Interviewer: A phenylalanine in one of the target's loops meets a helix, a loop and a strand of the binder at once. It belongs to an aminoglycoside phosphotransferase domain-containing protein from Candidatus Yanofskybacteria, with this sequence: MLNKEYAKIKKQIIAWSKKYDKTLVHGDFNPANILVDKNTLAIIDFEGTHRGDRLMDVANLCSYVSILLNKSGVDNKKISKIEKGLISSYEKATKKQLNVKEAERFLVYKKYFTLVFRAYELVWG

The starting minibinder has 65 residues: MARSEREALPLVDVLDRAVERIAKGKGKSPDVEKELQKIMVAFYKAQDQLDEKDEVPDVIYVPME

The predicted pose of the binder on its target:
Amino acid sequence: MLNKEYAKIKKQIIAWSKKYDKTLVHGDFNPANILVDKNTLAIIDFEGTHRGDRLMDVANLCSYVSILLNKSGVDNKKISKIEKGLISSYEKATKKQLNVKEAERFLVYKKYFTLVFRAYELVWG
Amino acid sequence: MARSEREALPLVDVLDRAVERIAKGKGKSPDVEKELQKIMVAFYKAQDQLDEKDEVPDVIYVPME
């Protein structure tokens, strides 16, 4: 089950890469590679930097937060509301709303990271 | 300035604390949600700075508002 869904999503992401992988991205926006010092973020470990889709890094962070909320017992309706708030804050910062195609990609990227994180959860416990 | 090695915290620890506060508290949830939103905005600023670079940086610093 996980392998089938993962393979389908990966195939979609690869198909999109030719069109949408246009900017330099960190490539490993793992919260462990980000430090908070007072009111400043310090992003480190750029060894994986490559051309990619900025929305993947956004989806990575959103999926991480949503999974933590779920594990802590927060209900799905509240998780969805918090997630919408995060997306709205990103849209405000970029000064544009996600268009239909960007929203579609975001949802697929989020599902991808959710599957990855669930695989780690099953292994780590 | 830094009194200890703990002045810079990994984002994982910041997120864990924020999520715990949301899960346990009713009255502070909107404030914590705003803190998470500030992190997202700083995240965008880091993306924007990276995209402007000619070379891969060693580090990017961005303020959280």

How do they fit together?

Designer: All the structures and binding outcomes here come from computation, not measurement. That phenylalanine is target F46. The binder lays two helices across the target, while its opening loop and closing strand make backbone hydrogen bonds. Each step changes the running best, initially the starting design.

Interviewer: What does Q37R/Y44V/D51Q/M64L do to predicted affinity?

Designer: It leaves it about the same, so the starting design stays. In the second helix, position 51 trades a salt bridge with target R54 for a hydrogen bond to the target's L24 backbone, and position 37 loses target L86. The binder's V44 and its tail residue L64 keep their predecessors' contacts.

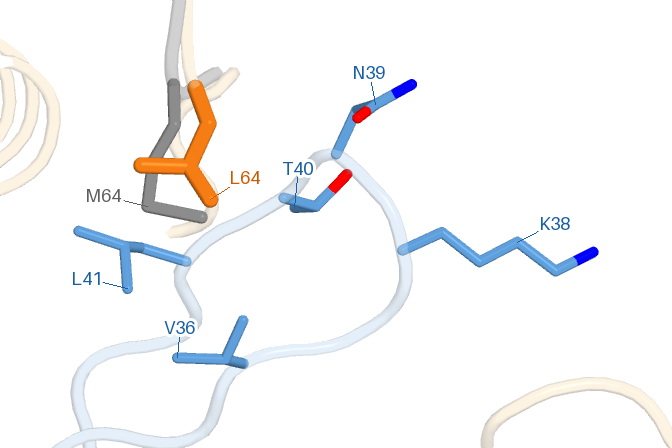
M64L beside target N39 and L41, with the old side chain gray, the new one orange and target residues blue. Throughout, dashed lines are the polar contacts of just the one model drawn; the text counts only contacts that most of the models share.

Interviewer: Does L11T/F43L/Y44H/Q47L gain or lose affinity?

Designer: It loses predicted affinity and is dropped. Threonine at 11, in the first helix, adds hydrogen bonds but gives up target P31 and V36. Leucine at 43 no longer reaches target F29 or I34. The new polar bonds may not repay the lost hydrophobic packing.

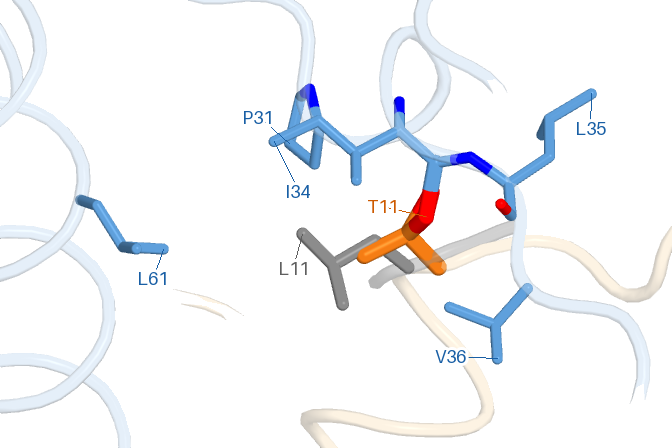
L11T with target P31, I34, L35 and V36.

Interviewer: Does E5M/F43I bind more tightly or more loosely?

Designer: More tightly in the prediction, so it becomes the running best. In the opening loop, E5 has no lasting contact, whereas methionine lies against target L35 and D37. Isoleucine at 43 keeps only target F29 of the phenylalanine's partners. The new loop contact is a plausible reason, though neither change appears alone.

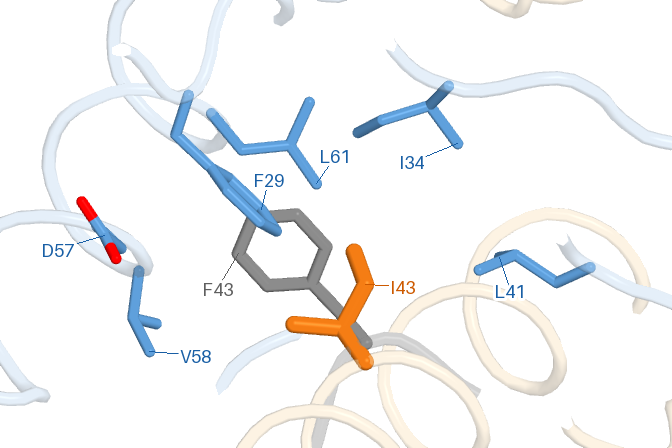
F43I with target F29, I34, D57 and L61.

Interviewer: Will L15N/E33N/I60V engage the target more strongly?

Designer: No, the model has it engaging far less strongly, and it is discarded. Asparagine at 15, in the first helix, loses target Y64 and V65, probably being too polar for that patch. Position 33 loses a salt bridge to target K78 and most of its contact with target I82. Valine at 60 preserves the strand's contacts.

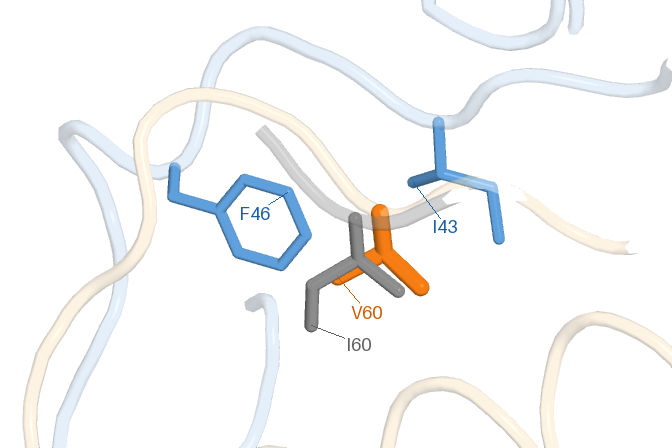
I60V next to target I43 and F46.

Interviewer: Does E7H/L9V/Y61V cost us any binding?

Designer: Predicted binding holds, and the running best stays. Position 7 only grazes the target either way, and position 9 bonds to target V36 through its backbone, which valine does equally well. Position 61 loses most of its packing against target T40 and A42, apparently at little cost.

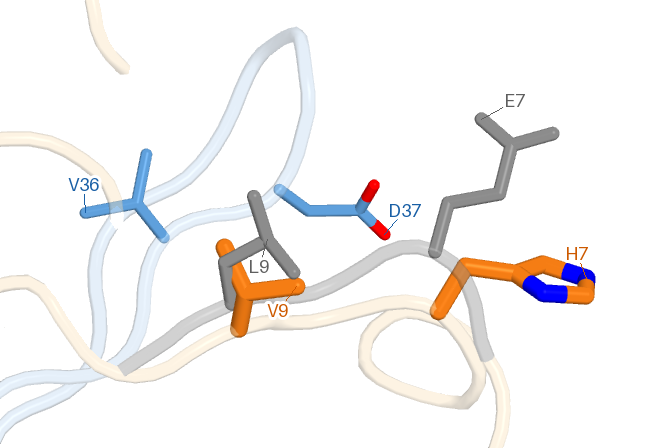
L9V and E7H near target V36 and D37.

Interviewer: Say what D16G/D48G/I60V/Y61K does to the interaction.

Designer: It loosens the modelled interaction, so it is set aside. Lysine at 61 keeps target A42 but loses T40, and valine at 60 keeps its partners. The two aspartates hardly reach the target, so contacts explain little. Glycine's flexibility may destabilize both helices.

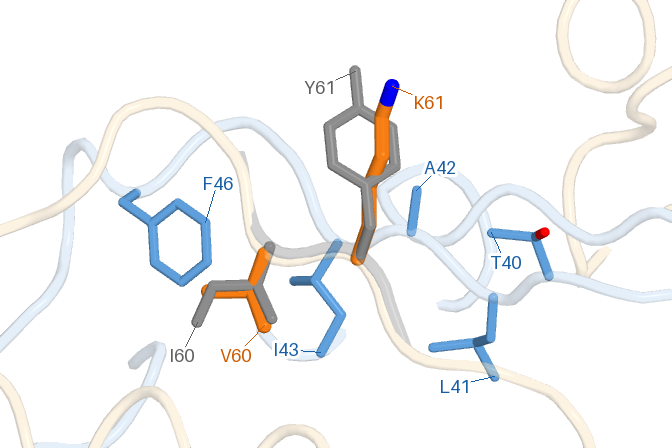
I60V and Y61K with target T40, A42, I43 and F46.

Interviewer: What does V41S/L50V/M64A do to affinity?

Designer: It sharply reduces predicted affinity and is not kept. All three side chains shrink. Position 41 withdraws from target S89 and nearly from A93, position 50 loses target V25 and F46, and position 64 loses target V36, T40 and L41. Shedding so much packing probably accounts for it.

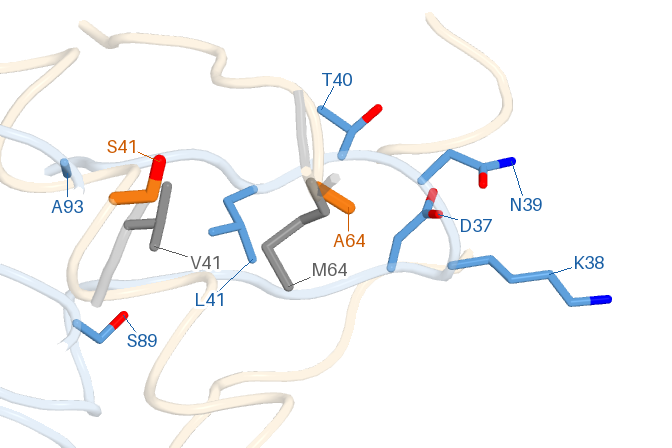
M64A and V41S with target N39, T40, L41, S89 and A93.

Interviewer: Does P10R/S29V/Y44V/D58E gain or lose affinity?

Designer: It gains predicted affinity and becomes the running best. Arginine at 10 keeps target L35 and adds a hydrogen bond to the target's A32 backbone. Valine at 29, early in the second helix, replaces a hydrogen bond to target K78 with packing against K78 and I82; a lysine's long stem can serve as a hydrophobic surface. Positions 44 and 58 keep their partners, so the first two changes are likelier contributors.

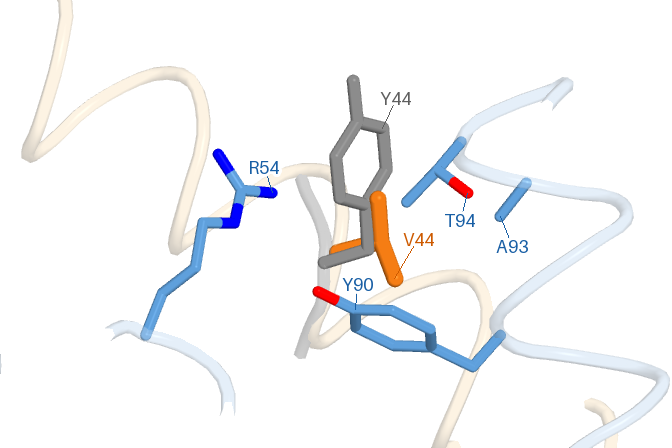
Y44V against target Y90, A93 and T94.

Interviewer: Is D54A/E55L/I60V/M64H tighter or looser?

Designer: Much looser by prediction, and it goes no further. Alanine at 54, in the loop after the second helix, removes a salt bridge to target R51, and leucine at 55 finds no partner. Histidine at 64 adds hydrogen bonds to the target's backbone but loses target V36. Valine at 60 again keeps its contacts, yet has now appeared in three weaker designs.

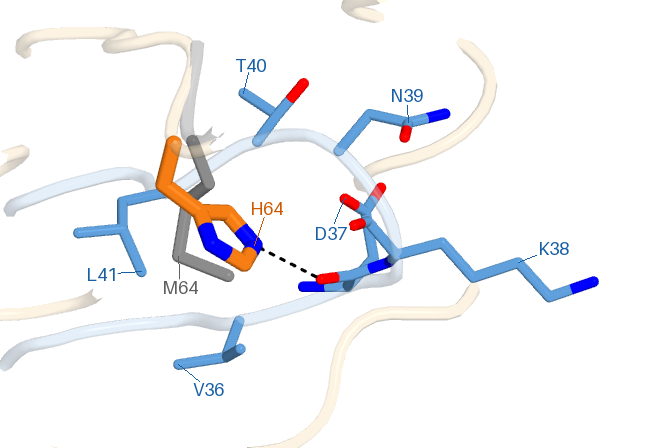
M64H with target V36, D37, K38 and N39.

Interviewer: Will V12K/V19I/E33K engage the target more strongly?

Designer: No, about as strongly in the model, so the running best stands. Lysine at 12 loses target Y64 but keeps the backbone bond to target P31. Isoleucine at 19 exchanges target S72 for L69, and position 33 still rests on target I82. The main attachments survive.

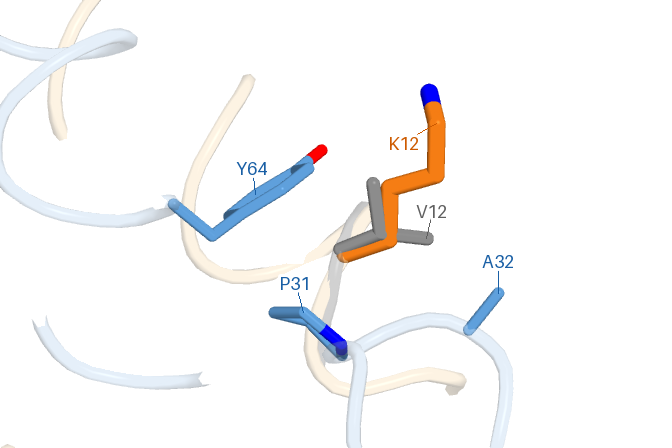
V12K with target P31, A32 and Y64.

Interviewer: Does V29A/E33L/I39V/V62I cost us anything?

Designer: Yes, predicted binding falls, and it is dropped. Alanine at 29 cannot reach target K78, and isoleucine at 62 keeps its strand bond to target L41 but loses the packing there. Position 39 keeps that same partner. Leucine at 33 adds target G85 and L86, without rescuing the combination.

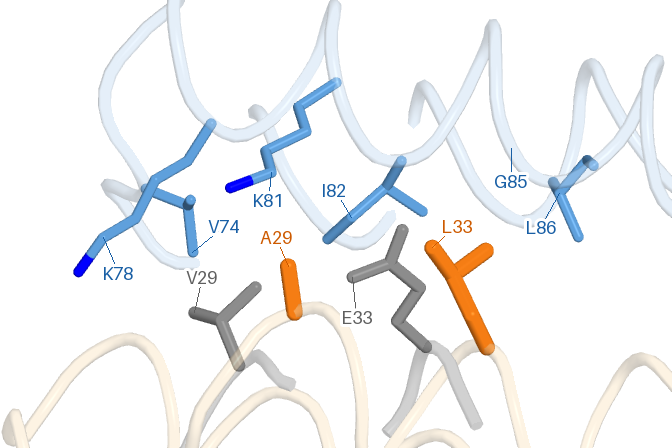
E33L and V29A with target K78, I82, G85 and L86.

Interviewer: Say what L11I/M40R/L50M does to the interaction.

Designer: It greatly loosens the predicted interaction and is discarded. Arginine at 40, midway along the second helix, loses target V58 and Y90 and hydrogen-bonds to target G85 and S89. A charge probably suits that hydrophobic groove poorly. Isoleucine at 11 loses the backbone bond to target P31, while methionine at 50 keeps leucine's partners.

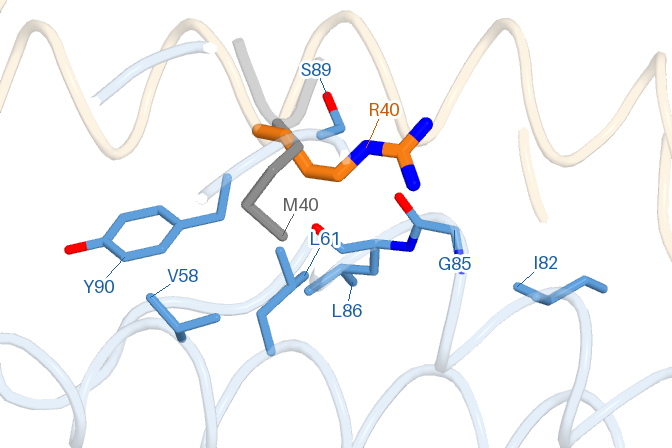
M40R with target V58, G85, L86, S89 and Y90.

Interviewer: What does I22Y/M64L do to affinity?

Designer: It lowers predicted affinity, so the running best stays. Tyrosine at 22, in the first helix, gains packing against target V74 and a hydrogen bond to target K78. However, position 64 loses target V36, and binder L15 and V62 lose target L68 and L41, respectively. The bulky ring may shift how the binder sits.

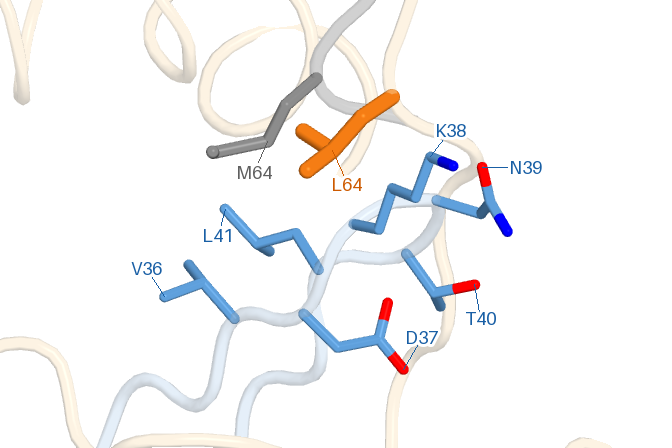
M64L with target V36, N39, T40 and L41.

Interviewer: Does V44T/E55R gain or lose affinity?

Designer: It loses affinity in the prediction and is left behind. Threonine meets the same target residues as valine, Y90, A93 and T94, but brings a hydroxyl to a largely nonpolar spot. Arginine at 55 finds no partner, and binder D54 loses its salt bridge to target R51. Either could matter.

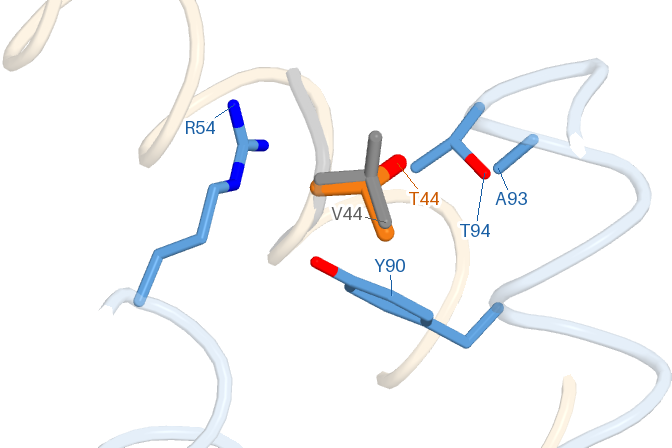
V44T beside target Y90, A93 and T94.

Interviewer: Does A8P/Q47M/M64L bind more tightly or more loosely?

Designer: More tightly, as modelled, and it becomes the running best. Methionine at 47 gives up one of glutamine's hydrogen bonds to target R54 but extends to target F29, D57 and V58, plausibly filling a pocket. Proline at 8 hardly contacts the target, though it may stiffen the loop. Leucine at 64 trades target L41 for N39 packing; having appeared with all three kinds of outcome, it earns no clear credit.

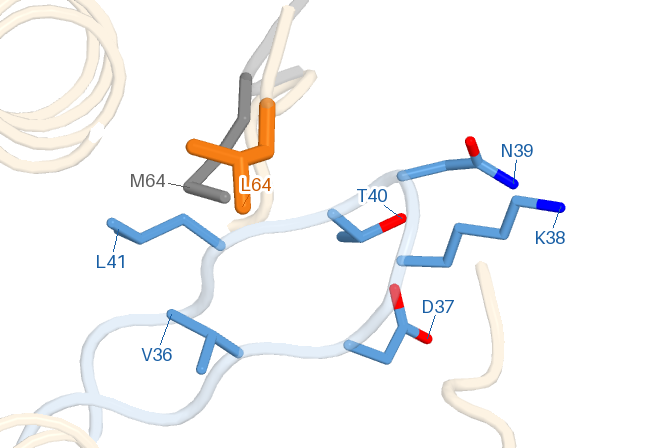
M64L among target V36, N39, T40 and L41.

Interviewer: Will K53Y/P57Y/V59R engage the target more strongly?

Designer: No, far less strongly by prediction, so it is dropped. All three lie in the loop before the strand. Tyrosine at 53 finds no partner, position 57 still meets target F46, and arginine at 59 gains target I44. These contacts don't explain the drop, but distant binder M5 loses target L35, V36 and D37. Removing the proline may disturb the fit.

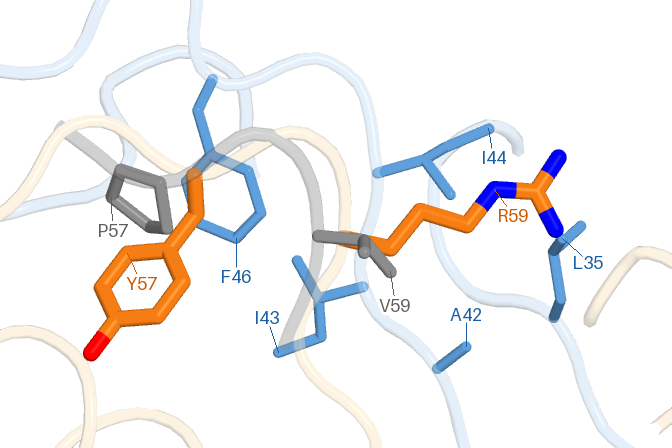
V59R and P57Y near target I44 and F46.

Interviewer: Does L11I/V12L/L15V cost us any binding?

Designer: Yes, a large amount of predicted binding, and it is discarded. Position 11 again loses its backbone bond to target P31, as does position 12, which also leaves target A32. Valine at 15 swaps target P31 and Y64 for L68. The first helix seems sensitive to side-chain shape even when everything stays hydrophobic.

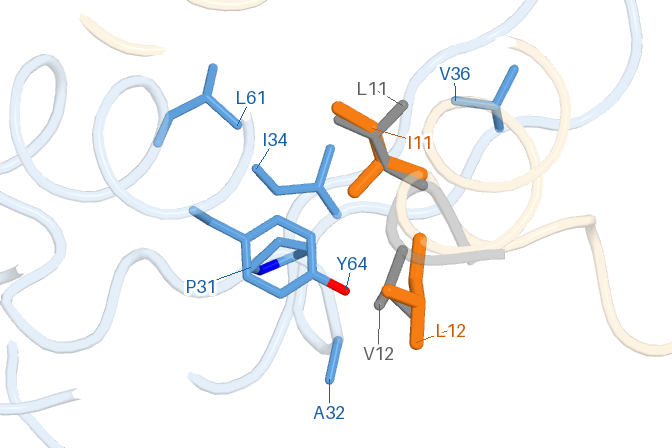
L11I and V12L with target P31, A32, I34 and Y64.

Interviewer: Say what E33D/L36N/I39V/M47L does to the interaction.

Designer: It loosens the computed interaction and is not kept. The shorter aspartate at 33 loses a salt bridge to target K81, asparagine at 36 loses target L86, and leucine at 47 falls short of target V58. Position 39 is marginal either way. Reach seems to matter along this helix.

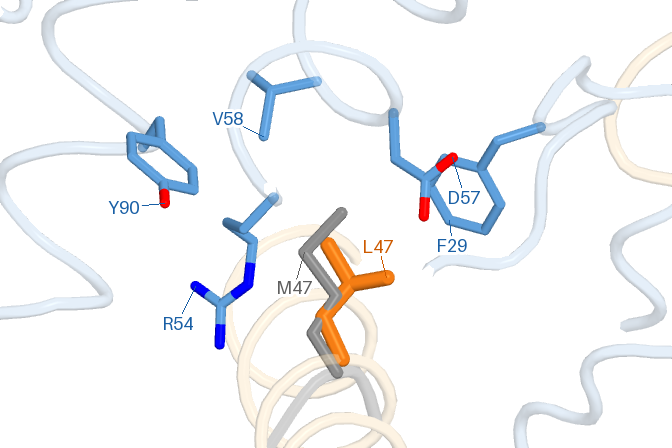
M47L with target F29, R54, D57 and V58.

Interviewer: What does R6Y/V14A/Q37R/V59A do to affinity?

Designer: It reduces predicted affinity, leaving the running best in place. Arginine at 37 adds contact with target G85 and a hydrogen bond to target S89, and the alanines replace only glancing contacts. But position 6 loses its hydrogen bond to target D37, and binder M5 loses packing, suggesting a loosened opening loop.

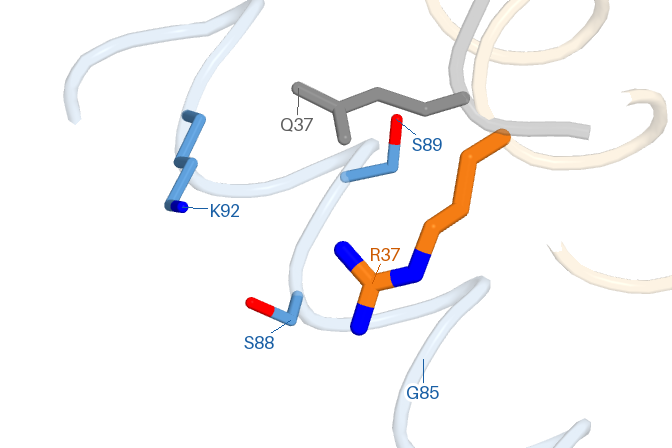
Q37R near target G85 and S89.

Interviewer: Which design is best overall?

Designer: The one carrying E5M/F43I, P10R/S29V/Y44V/D58E and A8P/Q47M/M64L. It has a confidently modelled interface and is predicted to bind far better than the start: MARSMREPLRLVDVLDRAVERIAKGKGKVPDVEKELQKIMVAIVKAMDQLDEKDEVPEVIYVPLE

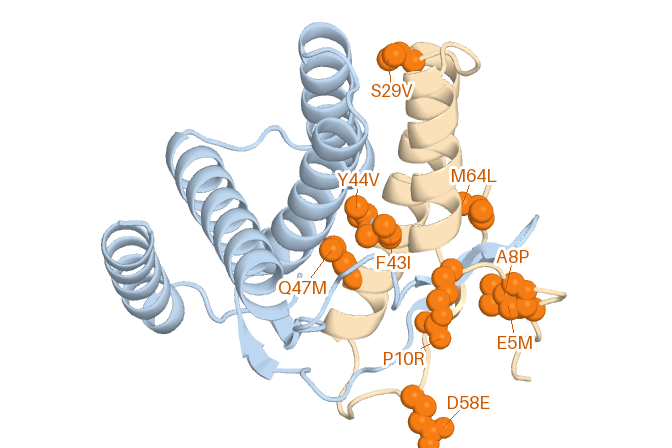
The final complex, with the target pale blue, the binder pale orange and side chains that differ from the start as orange spheres.

Interviewer: What does this target want from a binder?

Designer: The predictions favor hydrophobic packing held between backbone hydrogen bonds, though changes come in groups, so individual roles are inferred. Binder positions 9, 11 and 12 bond to the target's stretch from P31 to V36, and 60, 62 and 64 to its stretch from N39 to I43.

Around those bonds, they favor methionine at binder position 5, leucines at 11 and 15 against target P31, and valine at 29 against target K78 and I82. The second helix does best with methionines at 40 and 47, valine at 44 by target Y90, and a long nonpolar side chain at 50 against target F46. The strand and tail suit isoleucine at 60, valine at 62, and leucine or methionine at 64.

They disfavor polar or charged residues at 11, 15, 36, 40 and 44, smaller side chains at 29, 50 and 64, glycine in the helices, and changes that break the backbone bonds to target P31.